# Mutating a minibinder against a fimbrial protein

Target fimbrial protein: MPRKFSMNLSIATFLGLLWVTSAAHAVDECKWESTPGPMLFNHNLPAAAWVARDAPVGSKIASWGTQIMTGTDGARLICDSDGIRTLTANVTTPLPLAPGTFPPVDGHNVDGKVLQTSIPGVGLYVKFGSFLNGTANNHFKAVDGIGALPFLAEQNERMTPNNLTTNIQRLQYIALIKTGTIPPGPQSFSQEVARATMSDVGDALRLAINGQVMQAQCTLKADAVSANPVQLGRHDIAAFTGEHTTTNPVDFFITLSDCEDDPAGSVARAFMRLDGVDGSVPIDRDLGLFSLTTDSSASGIGIQVLRSDNTPLKLEQFLDMAAVTPGTMRFDLRARYYQTAPVVTAGEAKGALNFTIEYR

Starting binder: RKPPDPNDDDPDAMYVAYDEDGDRFVAFKDDDGRWVFVDDDGNQYRGVDAKPIYYDEDSDKYRIRKRKNLVRIDD

Co-folded model of the target and the binder:
Amino acid sequence: MPRKFSMNLSIATFLGLLWVTSAAHAVDECKWESTPGPMLFNHNLPAAAWVARDAPVGSKIASWGTQIMTGTDGARLICDSDGIRTLTANVTTPLPLAPGTFPPVDGHNVDGKVLQTSIPGVGLYVKFGSFLNGTANNHFKAVDGIGALPFLAEQNERMTPNNLTTNIQRLQYIALIKTGTIPPGPQSFSQEVARATMSDVGDALRLAINGQVMQAQCTLKADAVSANPVQLGRHDIAAFTGEHTTTNPVDFFITLSDCEDDPAGSVARAFMRLDGVDGSVPIDRDLGLFSLTTDSSASGIGIQVLRSDNTPLKLEQFLDMAAVTPGTMRFDLRARYYQTAPVVTAGEAKGALNFTIEYR
Amino acid sequence: RKPPDPNDDDPDAMYVAYDEDGDRFVAFKDDDGRWVFVDDDGNQYRGVDAKPIYYDEDSDKYRIRKRKNLVRIDD
């Protein structure tokens, strides 16, 4: 029973204030338009990303700018906000972090955010764009200011003129990064890489990515060198008239077989390193000049290896020889005797090198 | 206050825009600043007009200037 003496005024005033405060906070929410989520995204990277077999750890395999993922499952998210309640999105991944530290890729600081795919030696970096990491007032924004998977995002702004109504999600940047040795042959992954759990709707989206990686390389067969040994010919001592005298060079070649690389444009170059064996050691690395084998009996000469244009093949370092081209490749080379002392003594003159090929 | 001009707004902004038949698209700019439109079925279109959407005060909606100038991307 209301109190006739001023009770009605005091109680009605407090009750009126409670009703006003309750009505002021009903707007901020996420919901499904009609078909419930999650939105399901399945994103195919291009047919194959090619990487040089011996590319160093931390190298970019491939990257993409903005990718647009569209829902075909009928689910449409609606979020509205007047900026009073903070809406949240927790964007998670089942993928583990790749071990180690990583240098920047395309100007992105990827360290701590490279995710190990099911392909050994292949990592994934994903930076989200709108709507989970955008700049418009109706977007969520990554709390860390970056939005690289995984991350927390928030919406705490008044949305105007439109609420967030969407069946798409953009990825701002995607990279595949070399994290270690990749197995031979074609490699593929098909993995759920992200989920977002959002205010009011819970499980809001799931993202799967599918990709393929190929290694650019050649096969080195046992008969790759055109001759074994390469015959430098017989020469009289009289042909050696002083230090730095050379014989006429003899041509030979090294064949690289079954070469593979990106048909749209080579991503690898073949590098070659020459090292002495059987007692052959460098006399002058920069001249491609090396000593005779231990079982040689001649003295005062070495052997020089050259490119087909007579420029030296420097020893004990990887030399950039050519871009990998599909099919068969040849390195056309030359070798000659080179006088290293004022006096040459007759005998057998043999040299031995081992060669190593890397694809970079 | 005035709604943002989609042609002079945050390049990351996304809009809901309607064609002359009332069909709905999500619209945004790609990395090259070109307009992309996505219908309810997930089909993607290129907007070839310089300013393919505008705010219509009468309907309080963003509208597509010419639906026929949306060119399918994923044929």
């Amino acid at each position: 029973m209301p109190r006739k003496f001023s009770m009605n005024l005091s109680i009605a005033t407090f009750l009126g204030l409670l009703w006003v405060t309750s009505a002021a906070h009903a707007v901020d929410e996420c919901k499904w338009e009609s078909t419930p989520g999650p939105m399901l995204f399945n994103h195919n990277l291009p047919a194959a990303a090619w990487v040089a077999r011996d590319a160093p750890v931390g190298s970019k395999i491939a990257s993409w700018g903005t990718q647009i993922m569209t829902g075909t499952d009928g689910a449409r998210l609606i979020c509205d906000s007047d900026g009073i309640r903070t809406l949240t999105a927790n964007v998670t991944t089942p993928l583990p972090l790749a071990p180690g530290t990583f240098p920047p890729v395309d100007g992105h600081n990827v360290d701590g955010k490279v995710l190990q795919t099911s392909i050994p030696g292949v990592g994934l970096y994903v930076k989200f764009g709108s709507f989970l990491n955008g700049t418009a007032n109706n977007h969520f924004k990554a709390v860390d200011g970056i939005g690289a998977l995984p991350f927390l995002a928030e919406q705490n702004e008044r949305m105007t003129p439109n609420n967030l109504t969407t069946n798409i999600q953009r990825l701002q940047y995607i990279a595949l990064i070399k994290t270690g040795t990749i197995p031979p042959g074609p490699q593929s992954f098909s993995q759920e890489v992200a989920r977002a759990t959002m205010s009011d709707v819970g499980d809001a989206l799931r993202l799967a990515i599918n990709g393929q990686v190929m290694q650019a390389q050649c096969t080195l067969k046992a008969d790759a060198v055109s001759a074994n040994p390469v015959q430098l010919g017989r020469h009289d001592i009289a042909a050696f008239t002083g230090e730095h005298t050379t014989t006429n060079p003899v041509d030979f070649f090294i064949t690289l077989s079954d070469c593979e690389d990106d048909p749209a444009g080579s991503v690898a170059r073949a590098f070659m390193r020459l090292d002495g064996v059987d007692g052959s050691v460098p006399i002058d690395r920069d001249l491609g000049l090396f000593s005779l084998t231990t079982d040689s009996s001649a003295s005062g000469i070495g052997i020089q290896v050259l490119r087909s244009d007579n420029t030296p093949l420097k020893l004990e370092q990887f030399l950039d020889m050519a871009a990998v081209t599909p099919g068969t490749m040849r390195f056309d080379l030359r070798a000659r005797y080179y006088q290293t002392a004022p006096v040459v003594t007759a005998g057998e003159a043999k040299g031995a090198l081992n060669f190593t090929i890397e694809y970079r | 206050r005035k709604p943002p001009d989609p042609n002079d707004d945050d390049p990351d902004a996304m809009y809901v825009a309607y064609d002359e038949d009332g069909d709905r698209f999500v619209a945004f700019k790609d990395d090259d600043g070109r307009w992309v439109f996505v219908d309810d079925d997930g089909n993607q279109y290129r907007g070839v007009d310089a300013k393919p959407i505008y705010y219509d005060e009468d309907s309080d909606k963003y509208r597509i200037r010419k639906r026929k100038n949306l060119v399918r991307i994923d044929d």

All structures and binding outcomes here are computational predictions, not experimental measurements.

## M14Y

What happens when M14Y puts an aromatic ring in a binder loop? The model finds the mutant more likely to bind. The starting binder has no reliable placement, but Y14 now hydrogen-bonds to the backbone of target S130 and rests against S130, H139, L164, T166 and I168. A broad ring with a polar tip plausibly suits this mixed patch. The mutant becomes the reference, on which further mutations are made.

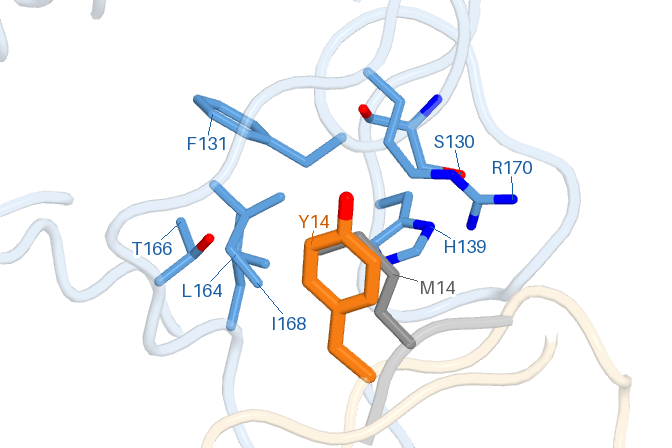
M14Y near target S130, H139, T166 and I168, with the old side chain gray, the new one orange and target residues blue. Here and below, any dashes link polar atoms that lie close in one sampled model; the text follows the consensus of the predictions, so the two can differ.

## D12W

How does another ring fare in that loop, with D12W? Binding becomes far less likely by the model, so D12 stays. The aspartate forms a salt bridge with target R170 and hydrogen-bonds to S130, H139 and the backbones of T135 and A136. Bulky, neutral tryptophan probably cannot replace this network, and the mutant finds no convincing position.

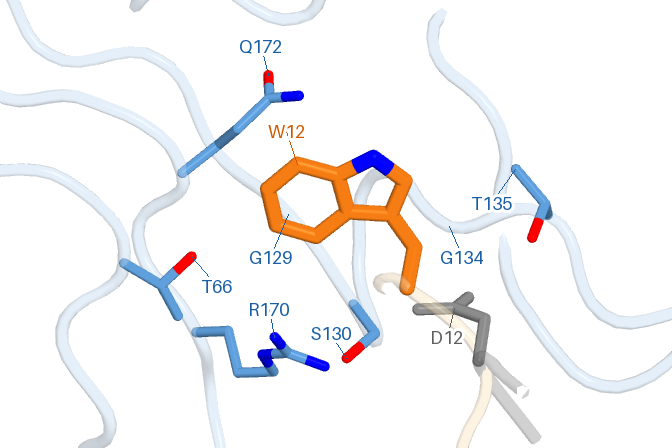
D12W beside target S130, T135 and R170.

## Q44I

What does Q44I, in the binder's fourth strand, do? It makes predicted binding more likely and joins the reference. Glutamine touches target I68 and T70 and hydrogen-bonds to the I68 backbone, whereas isoleucine meets only T70. A nonpolar fit against threonine's methyl group may help, but the contacts alone do not explain the gain.

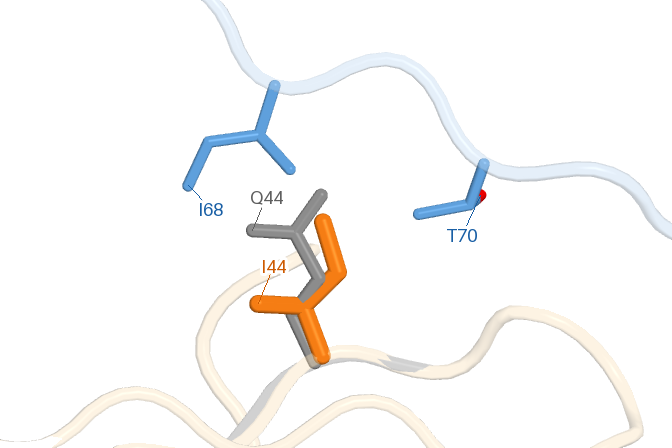
Q44I with target I68 and T70.

## Y14R

What if Y14R brings a positive charge to the binder loop? This mutant is far less likely to bind, by the model, and Y14 remains. Tyrosine lies against target S130, F131, H139, T166 and I168, while with arginine the binder cannot be placed reliably. A flexible, charged chain is presumably a poor cover for this partly hydrophobic surface.

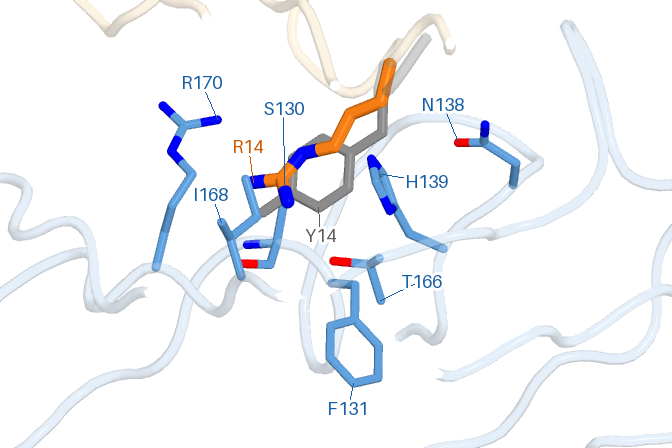
Y14R laid onto the reference pose, near target S130, F131, H139 and I168.

## D30L

Where does D30L, in the binder's second strand, lead? The modelled likelihood of binding is about unchanged, so the reference keeps D30. Aspartate has no lasting contact, and leucine only grazes target I68. Elsewhere, binder D12 and V36 gain contacts with target G134 and I68, respectively, while binder D31 loses its hydrogen bond to target T66. Position 30 seems peripheral.

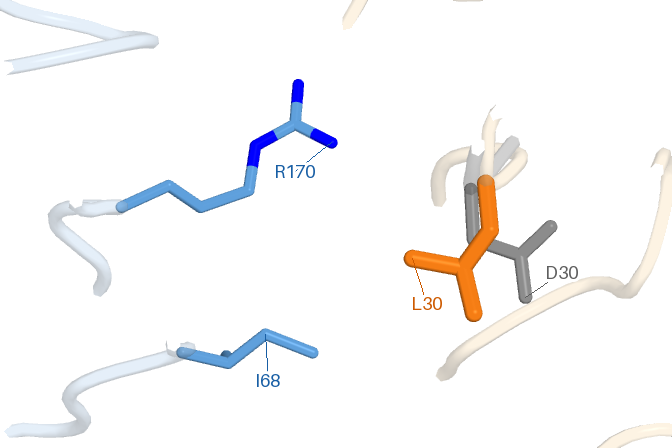
D30L near target I68 and R170.

## D12E

What comes of D12E, which lengthens the loop's acid by one carbon? The model rates binding far less likely, and the mutation is dropped. Aspartate bonds with target S130, T135 and R170, but glutamate leaves the binder without a dependable pose. Charge alone apparently is not enough: the carboxylate's reach seems to matter too.

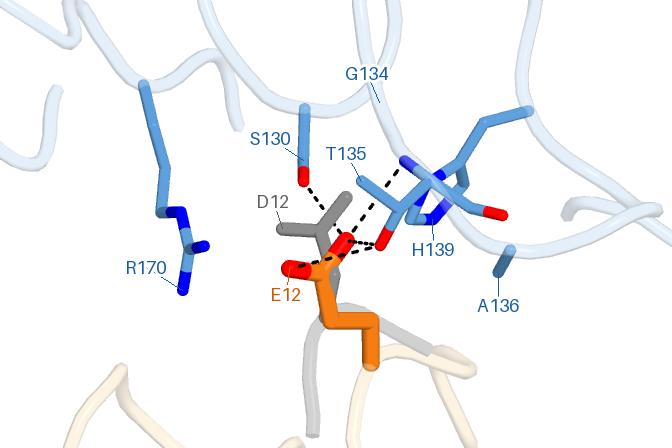
D12E among target S130, T135, H139 and R170.

## V26I

And what of an extra carbon in the second strand, through V26I? The mutant is far more likely to bind, by the model, and becomes the reference. Valine touches only target I168, while isoleucine also reaches T165, perhaps filling spare room. Meanwhile, binder D40 gains packing and a backbone hydrogen bond with target R76, and binder D39 loses its backbone bond to target N167.

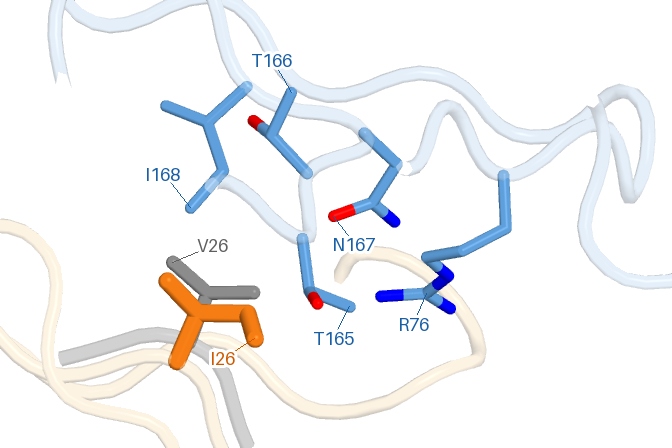
V26I alongside target T165 and I168.

## I26D

How does the same position respond to an acid, in I26D? Predicted binding is far less likely, so I26 is retained. Isoleucine's packing against target T165 and I168 gives way to an uncertain placement of the whole binder. Stripping water from a charge beside I168 is probably too costly.

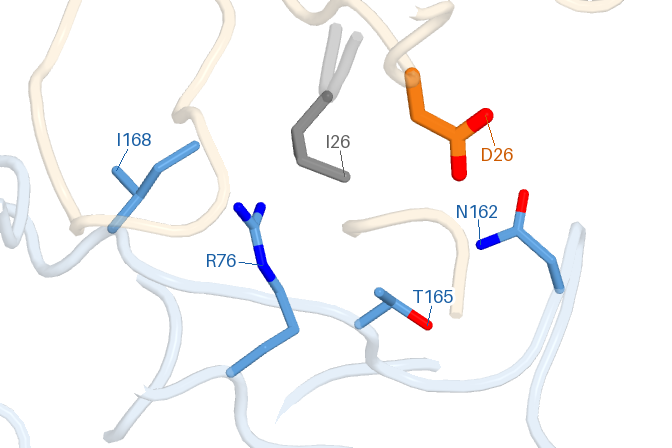
I26D laid onto the reference pose, near target T165 and I168.

## R24K/D40I

What follows from R24K/D40I, which alters the second strand and a loop together? By the model, binding is more likely, and both mutations enter the reference. K24 keeps arginine's salt bridge to target E33 and still lies near positively charged R76, but now packs against R76 and hydrogen-bonds to it through the binder backbone. I40 gives up aspartate's salt bridge and backbone bond to R76, yet touches both target G74 and R76. The backbones of binder D39 and G42 also gain hydrogen bonds to target N167 and G71, respectively. A closer fit may outweigh the lost salt bridge, though neither mutation can be credited alone.

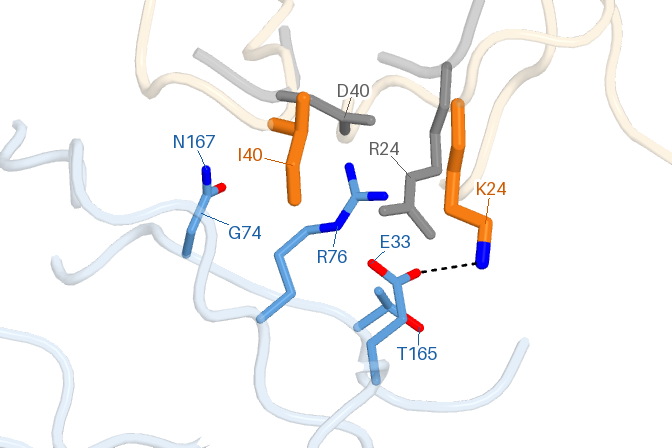
R24K/D40I with target E33, G74 and R76.

## D12N

What if D12N keeps the loop residue's size but removes its charge? The model makes this mutant far less likely to bind, and D12 stays. Asparagine merely brushes target S130, T135, H139 and R170, without aspartate's salt bridge or hydrogen bonds. Binder Y14 also loses its backbone bonds to target N138 and N162. Together with D12W and D12E, this suggests that both charge and short length matter.

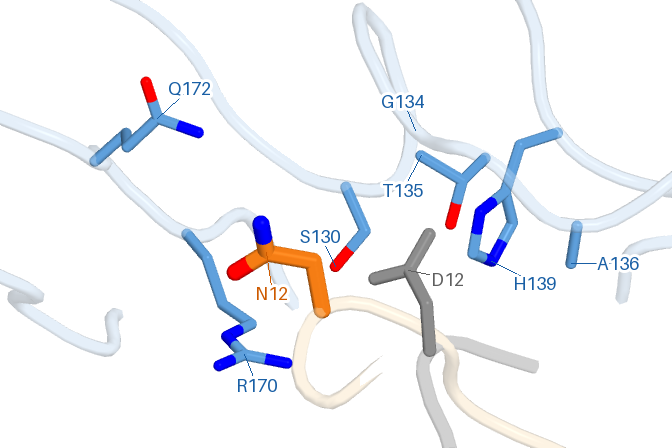
D12N near target S130, T135, H139 and R170.

## F28Y

What does F28Y do by adding a hydroxyl in the second strand? It leaves modelled binding far less likely and is discarded. Phenylalanine lies against target I68, I168 and R170, whereas tyrosine keeps only the isoleucines. Binder D10, D12 and A13 each lose a contact too. The hydroxyl may shift the ring and disturb their loop.

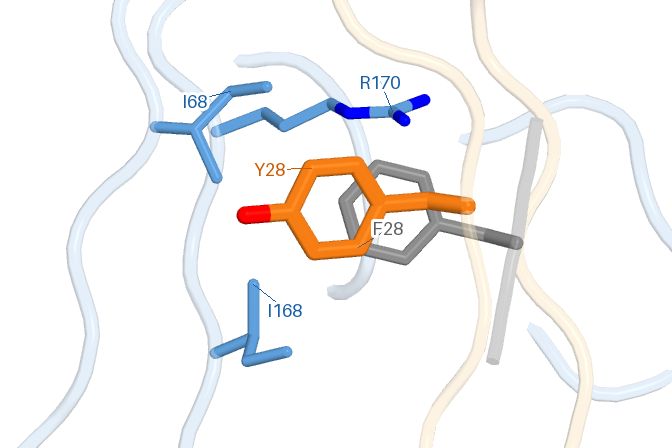
F28Y beside target I68, I168 and R170.

## F28M/I40Q

How does F28M/I40Q fare, with a flexible side chain in the strand and an amide in the loop? Binding is far less likely in the prediction, so the reference stands. M28 keeps phenylalanine's three partners, and Q40 retains target G74 and R76 while adding a hydrogen bond to the G74 backbone. These local contacts do not explain the decline. Farther away, binder D12 loses its backbone bond to target H139 and binder A13 leaves target P161. That may matter, but the two mutations' effects cannot be separated.

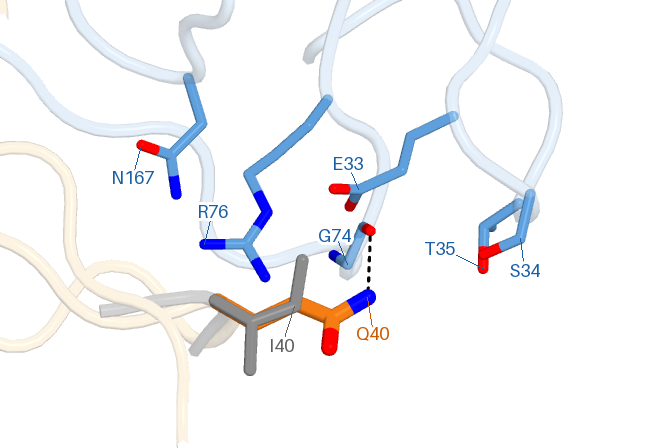
I40Q near target E33, G74 and R76.

## Y14M/I40D

What happens when Y14M/I40D restores two starting loop residues? The model judges the mutant far less likely to bind, and neither mutation is kept. Methionine touches only target H139 and I168, losing tyrosine's hydrogen bonds and its packing with S130, T166 and R170. D40 trades packing against target G74 and R76 for a salt bridge to R76. The result agrees with the earlier benefit of M14Y, although either reversal could contribute.

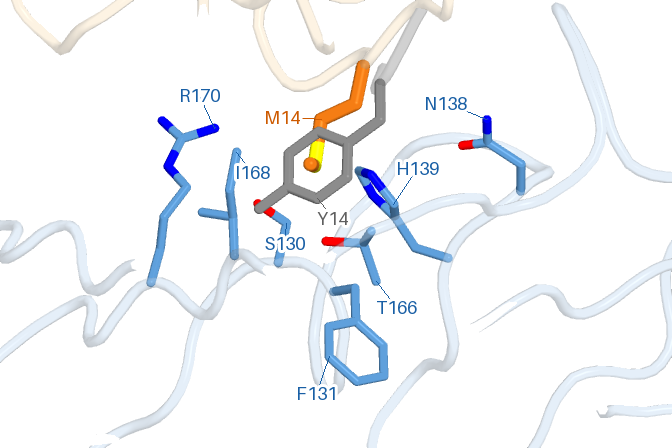
Y14M among target S130, H139, I168 and R170.

## Y15F

What comes of removing a hydroxyl from the binder's first strand with Y15F? The mutant is less likely to bind, by the model, so Y15 remains. Tyrosine rests on target P161, while phenylalanine only skims N162. Binder D10 also loses its hydrogen bonds to target T135 and A136. The hydroxyl has no hydrogen bond to the target, so its role may be indirect.

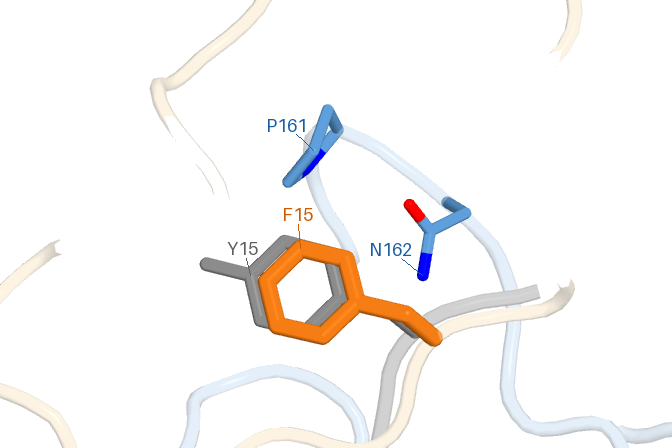
Y15F with target P161 and N162.

## What this target wants

The best design carries M14Y/R24K/V26I/D40I/Q44I. It has a confidently predicted interface and is far more likely to bind than the start, by the model.

Final binder: RKPPDPNDDDPDAYYVAYDEDGDKFIAFKDDDGRWVFVDIDGNIYRGVDAKPIYYDEDSDKYRIRKRKNLVRIDD

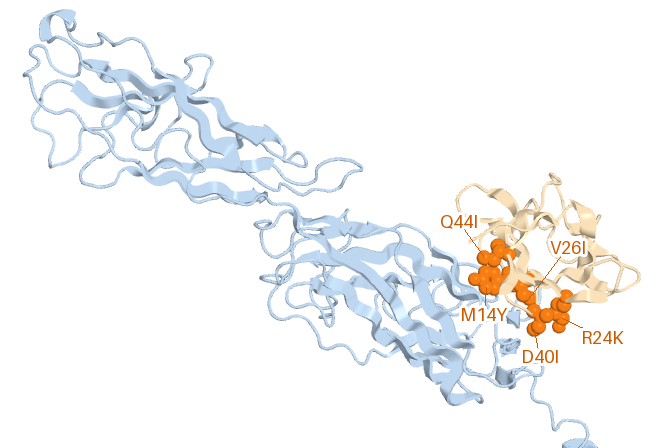
The final complex, with the target pale blue, the binder pale orange and side chains that differ from the start as orange spheres.

The predictions favor a binder loop with a short acid, D12, facing target S130, T135 and R170, and a hydrogen-bonding ring, Y14, spanning S130, H139, T166 and I168. They also favor nonpolar binder side chains on the target's strands: I26 on T165 and I168, F28 on I68, I168 and R170, and I44 on T70. Binder Y15 is preferred at target P161, and the K24/I40 pair around target E33, G74 and R76.

The model disfavors lengthening or neutralizing D12, placing arginine at 14 or aspartate at 26, adding a hydroxyl to F28 and removing one from Y15. At these positions, a close chemical relative can change the prediction sharply, so shape deserves as much attention as charge.